# A minibinder against a bacterial bAvd-like domain

A tyrosine stands out from one helix of the target, a bacterial bAvd-like domain-containing protein, and meets two helices of the 91-residue starting minibinder. All structures and shifts in binding described here come from a computer model that judges predicted interfaces, and none is measured.

Target sequence: MNNDFTQNLPIVQRIYGFYKTFHSYLGKFPKSEKYTLGQTIESNTLKMLEEILLVGNSSIDPSLKKDKLILASSKLDLIKLLIRLSYDIKAIDQKGYIALEEMLQEIGKMLGGWIRSIKV

Starting binder: QQSSRTAIYRRILSGGEDVSIGTLARKWLRTLKKLLRRLQKLLKKAKDPELRELIIAFIKPVKERIEEVKEDIKDSGDDDDEEEEEEEEEQ

Predicted complex (target, then binder):
Amino acid sequence: MNNDFTQNLPIVQRIYGFYKTFHSYLGKFPKSEKYTLGQTIESNTLKMLEEILLVGNSSIDPSLKKDKLILASSKLDLIKLLIRLSYDIKAIDQKGYIALEEMLQEIGKMLGGWIRSIKV
Amino acid sequence: QQSSRTAIYRRILSGGEDVSIGTLARKWLRTLKKLLRRLQKLLKKAKDPELRELIIAFIKPVKERIEEVKEDIKDSGDDDDEEEEEEEEEQ
């Protein structure tokens, strides 16, 4: 029984929360950082979401599913780095950094568990 | 110091190209519209009501972001010669 919708729904909910919270801080970025650093964070967040939705919306070979989830995990790692960079350059404050990092760590825990559950 | 770090990040993230903020914002707008279209395609294929509701919930903030980027482009005045074109090259 393949029930990928049950597995991806919690991850998608967490990405939605991260995206909305990040959006509230993005509005405060200086315009130059908004269109470089902020744009890259947002783009990778939405691309990660799409990859997760595609895995959950199709019956695909477990090896291909695992590969796509690993790609999503790579985008998550980049997003974590860029959120730390946003804090380092003062585009977000410490409160924002902590909140966003906690959300990303939770997404990573779920994604890592999903990847590990796939036998190839 | 902060301005210098921002210039460095801009160069790295743009791939070393010397591009305007308006150009980056328009590229971002195109990316957001493309991702919105892909979400809408996924919604049309989704049959599970819970998945459909979640995709719909995500579409809303993406649409809001699109409008915000449009306003940023307009407010920047970085539309090339849009305002001057309308006054002098209107035909």
């Amino acid at each position: 029984m393949n029930n990928d919708f049950t597995q991806n729904l919690p991850i998608v909910q967490r990405i939605y929360g991260f995206y909305k919270t990040f959006h509230s801080y993005l509005g405060k970025f200086p315009k130059s950082e908004k269109y470089t650093l902020g744009q890259t964070i947002e783009s990778n967040t939405l691309k990660m979401l799409e990859e997760i939705l595609l895995v959950g919306n199709s019956s695909i070979d477990p090896s291909l599913k695992k590969d796509k989830l690993i790609l999503a995990s790579s985008k998550l790692d980049l997003i974590k780095l860029l959120i730390r960079l946003s804090y380092d350059i003062k585009a977000i404050d410490q409160k924002g950094y902590i909140a966003l990092e906690e959300m990303l760590q939770e997404i990573g825990k779920m994604l890592g568990g999903w990847i590990r559950s796939i036998k190839v | 110091q902060q301005s210098s770090r921002t210039a460095i990040y801009r160069r790295i993230l743009s791939g070393g190209e010397d591009v305007s903020i308006g150009t980056l914002a328009r590229k971002w707008l195109r990316t957001l519209k493309k991702l919105l279209r892909r979400l809408q395609k996924l919604l049309k294929k989704a049959k599970d009501p819970e998945l459909r509701e979640l995709i719909i919930a995500f579409i809303k903030p993406v649409k809001e972001r699109i409008e915000e980027v449009k306003e940023d482009i307009k407010d920047s005045g970085d539309d090339d010669d849009e305002e001057e074109e309308e006054e002098e090259e209107e035909q």

That tyrosine is target Y35. Each candidate makes one or more changes to the best design so far and is compared with it.

## The rim at target H23 and T36

With E68S, in binder helix 3, predicted affinity is lower. The glutamate hydrogen-bonds to target H23 and rests against it, whereas serine makes no lasting contact, probably because it is too short. E68 stays.

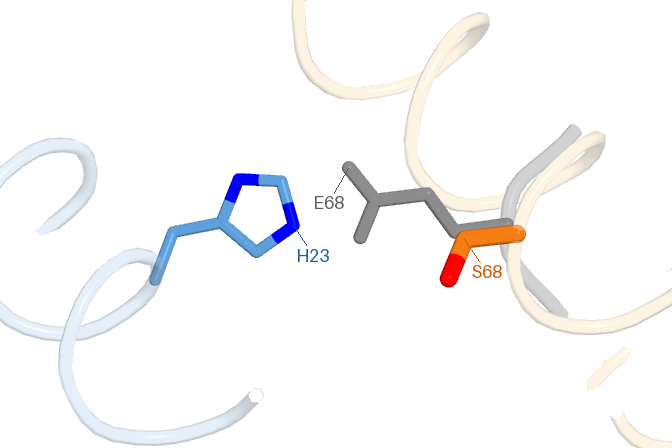
E68S beside target H23, with the old side chain in gray, the new one in orange and target residues in blue. Dashes in these pictures mark polar contacts in a single prediction; the description keeps to bonds found in a majority of the models.

Q2Y and L13Q, both in helix 1, leave predicted affinity about the same. Binder Q2 only grazes target I89 and K90, and tyrosine finds no steady partner. Position 13 trades packing against target T36 and L37 for a hydrogen bond to T40, perhaps an even exchange. Neither change is kept.

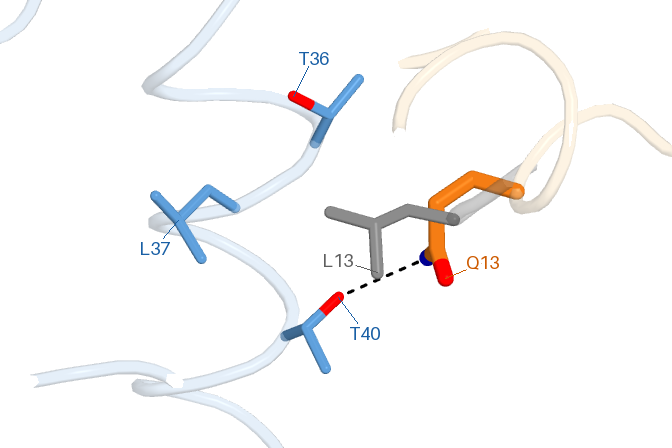
L13Q with target T36, L37 and T40.

## The middle of the interface

Predicted affinity is higher for R5K in helix 1 together with V62I in helix 3. The lysine just brushes target I89, where arginine had no steady contact. Isoleucine meets target Y19 and L46 as valine did, and its extra carbon may fill that hydrophobic spot better. Binder W28 also shifts, leaving target L26, K34 and G38 and gaining S43. Neither change can be credited alone, and both are carried forward.

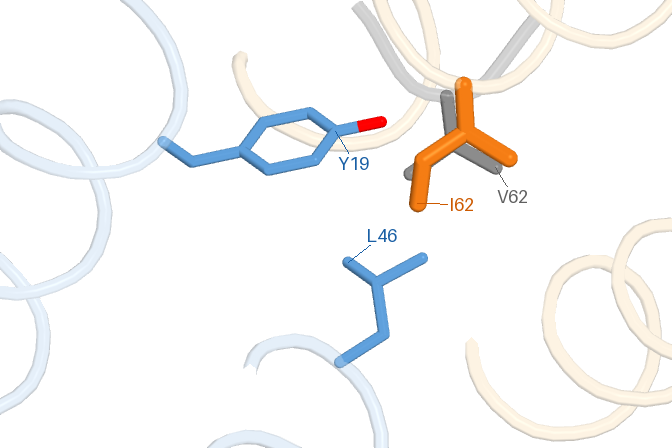
V62I with target Y19 and L46.

W28A, in helix 2, makes predicted affinity much higher. Tryptophan lies against target Y35, Q39, E42 and S43 and hydrogen-bonds to E42; alanine keeps only Y35 and Q39. However, binder I21 now reaches target K31, binder L32 reaches target E42, and binder L35 reaches target S43. The bulky ring may have been propping the helices apart. This becomes the best design so far.

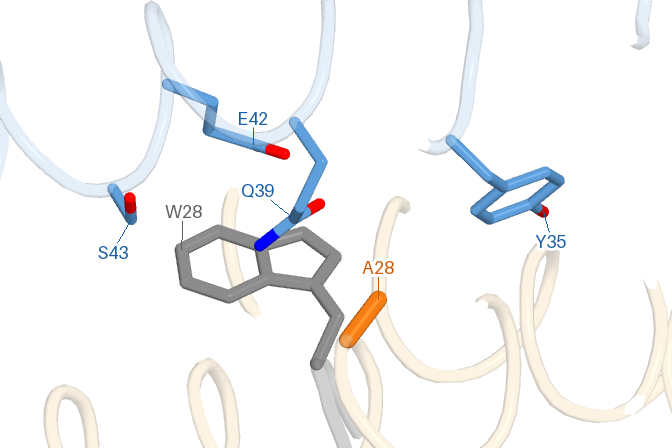
W28A with target Y35, Q39, E42 and S43.

Further along helix 2, L39F gives lower predicted affinity. Leucine only skims target L49 and L53, while phenylalanine presses on both, plus L46 and E50. Meanwhile binder L35 loses target K47 and binder I62 loses target Y19, which suggests that the ring displaces its neighbours. The leucine is retained.

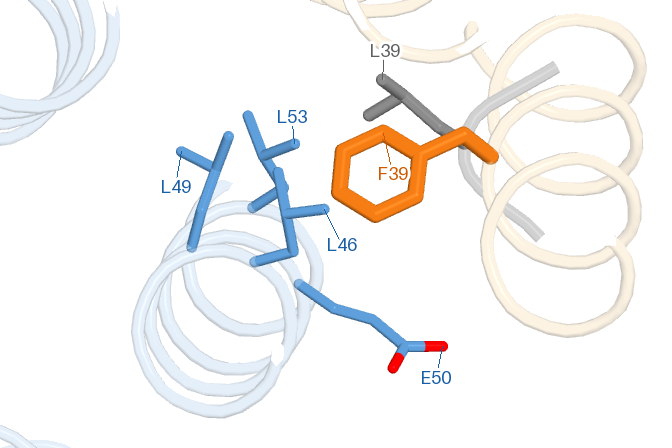
L39F with target L46, L49, E50 and L53.

## Around target E33, Y35 and T36

L13I leaves predicted affinity essentially unchanged. Isoleucine sits more firmly on target T36 than leucine does, and binder Y9 picks up target L37. The side chains are alike in size and hydrophobicity, which may explain the tie. The change is dropped.

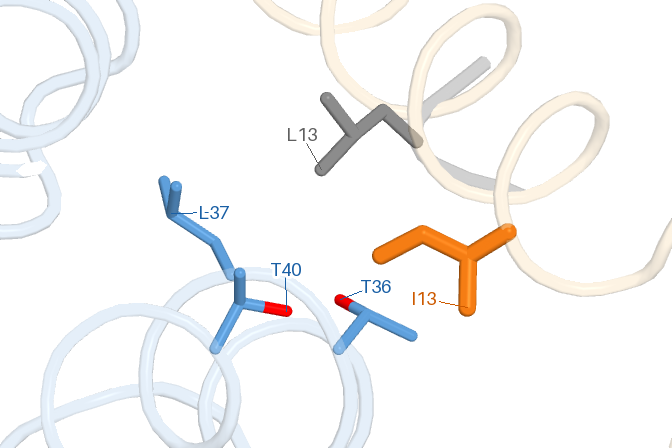
L13I with target T36, L37 and T40, the old binder overlaid on the new pose.

For V69T, in helix 3, predicted affinity is higher. Both side chains lie against target Y35, so the contacts do not explain the gain. Threonine keeps valine's shape but replaces a methyl with a hydroxyl, which may suit the polar surroundings. T69 joins the best design so far.

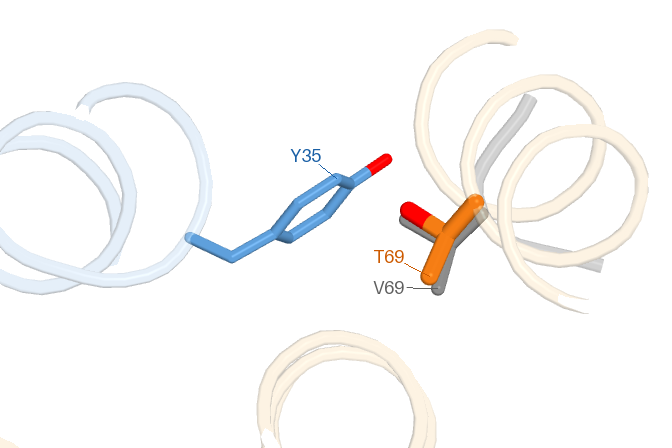
V69T beside target Y35.

Predicted affinity hardly moves with T6Q in helix 1. Glutamine preserves threonine's hydrogen bond to target E33 and adds some packing against it, apparently to little benefit. T6 remains.

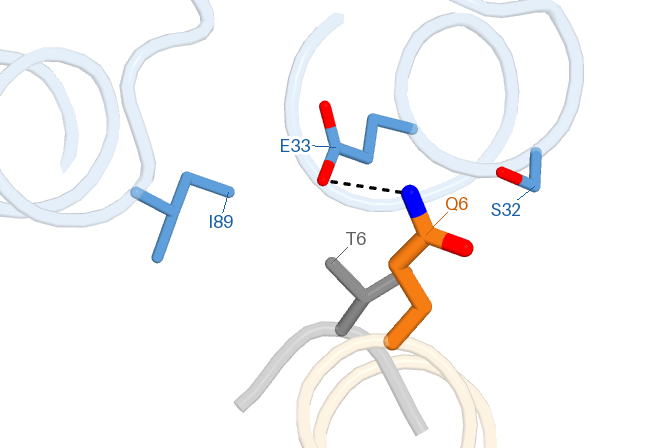
T6Q with target S32, E33 and I89.

## Helix 2 against the target

The candidate carrying L35F has lower predicted affinity. Binder L35 spans target S43, L46 and K47, but phenylalanine holds only L46. Binder L42 loses target E50 and L54, and binder R65 comes close to the like-charged target K34. Despite new contacts from helix 1, the rigid ring seems to unsettle the fit, and it is not kept.

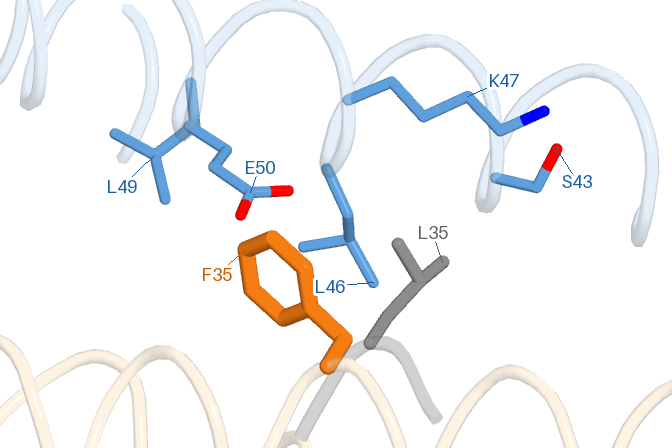
L35F with target S43, L46, K47, L49 and E50.

A28V makes predicted affinity much lower. Valine touches target Y35 and Q39 just as alanine does. The hydrogen bond from binder R65 to target Q39 disappears, though that alone need not explain the drop. Since tryptophan also fares far worse than alanine, the likely reason is a lack of room. A28 stays.

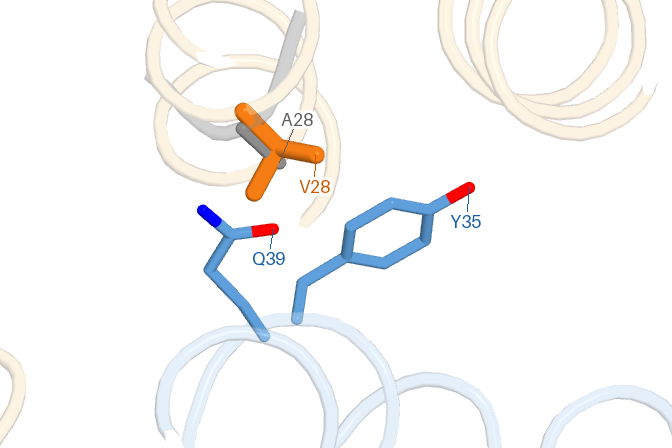
A28V with target Y35 and Q39.

## The outer edges

With S76L, in helix 3, predicted affinity is about level. Leucine reaches target K31, where serine has no steady contact, but covering a flexible lysine probably earns little. The bond from binder R65 to target Q39 is lost here too, without an evident penalty. Serine is retained.

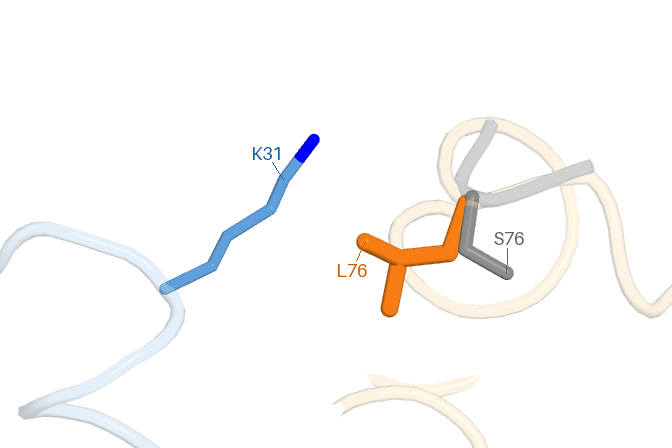
S76L beside target K31.

K5N makes no real difference to predicted affinity. Neither side chain holds a steady contact with the target in this comparison, so this part of helix 1 appears peripheral. K5 stays.

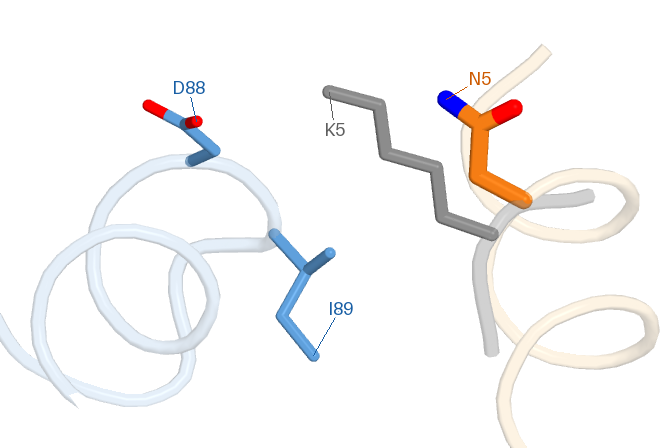
K5N near target D88 and I89.

Predicted affinity is also little altered by K41A in helix 2. Neither lysine nor alanine engages the target. Elsewhere, binder L51 gains target F5, and binder R65 loses its bond to target Q39. The change is set aside.

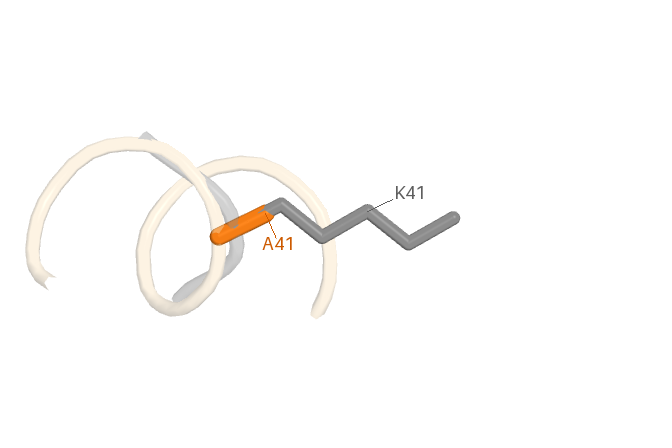
K41A, with no target residue close enough to be drawn.

## The patch around target L49 and V12

Combining L39F with E68R makes predicted affinity much lower. Phenylalanine meets target L46, L49 and E50, and again binder L35 loses target K47 and binder I62 loses target Y19. Binder E68 by now forms a salt bridge with target K34; arginine gives this up and merely grazes target Y35. The drop exceeds that of L39F alone, suggesting a cost for reversing the charge, although that earlier candidate lacked V69T. Neither change is kept.

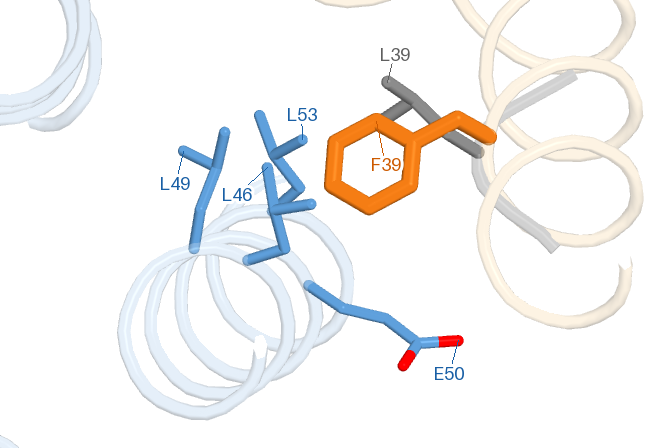
L39F with target L46, L49, E50 and L53.

T6N in helix 1 and L54I in helix 3 yield roughly the same predicted affinity. Asparagine gives up the hydrogen bond to target E33 and only brushes target I89. Isoleucine keeps leucine's contacts with target V12 and Q13 but exchanges L9 for Y16, so hydrophobic cover is preserved. Both are dropped.

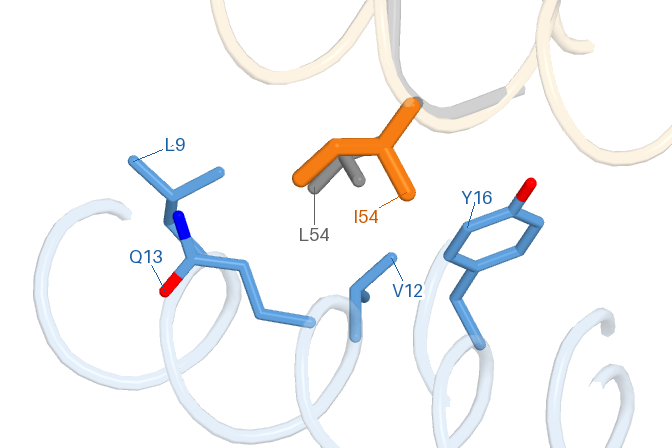
L54I with target L9, V12, Q13 and Y16.

For E50I with L51M, both in helix 3, predicted affinity holds steady. Isoleucine rests on target L9 as glutamate does. Methionine keeps leucine's contacts with target V12 and L53 and extends to N8 and L9. This end of the interface seems tolerant, and neither change is adopted.

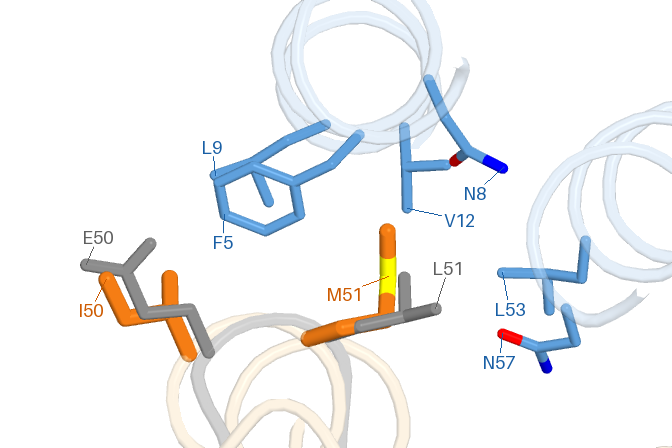
L51M and E50I with target F5, N8, L9, V12, L53 and N57.

## The whole interface

The best design overall carries R5K, W28A, V62I and V69T. Its predicted affinity is much higher than that of the starting binder, and its interface is modelled with confidence.

Final binder: QQSSKTAIYRRILSGGEDVSIGTLARKALRTLKKLLRRLQKLLKKAKDPELRELIIAFIKPIKERIEETKEDIKDSGDDDDEEEEEEEEEQ

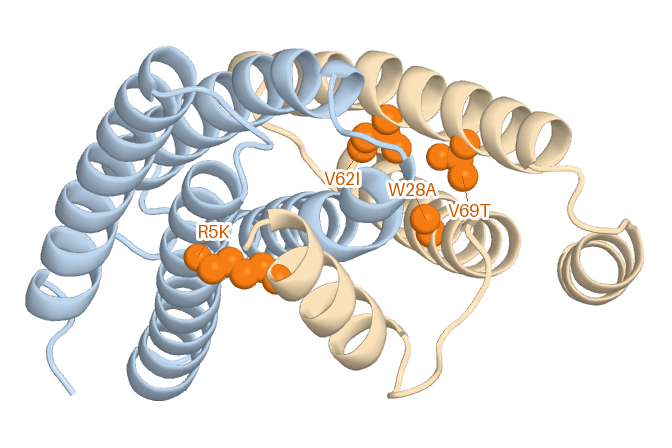
The final complex, with the target in pale blue, the binder in pale orange and side chains that differ from the start as orange spheres.

The predictions favor a close fit along binder helix 2: alanine at 28, facing target Y35 and Q39, and leucine at 35 and 39, beside the target helix bearing L46 and L49. Tryptophan or valine at 28 and phenylalanine at 35 or 39 are best avoided.

On helix 3, the favored design covers target Y19 and L46 with binder F58 and I62, and pairs binder R65 with target E42. F58 and R65 are never varied, and I62 arrives only alongside K5. Near target K31, K34 and Y35, the predictions favor polar and acidic partners: threonine at 69 and glutamate at 68, with the untested D72 supplying further salt bridges. Shortening binder E68 is disfavored, and reversing its charge probably is too. The changes tried at binder positions 2, 6, 13, 41, 50, 51, 54 and 76, some only in pairs, make little predicted difference.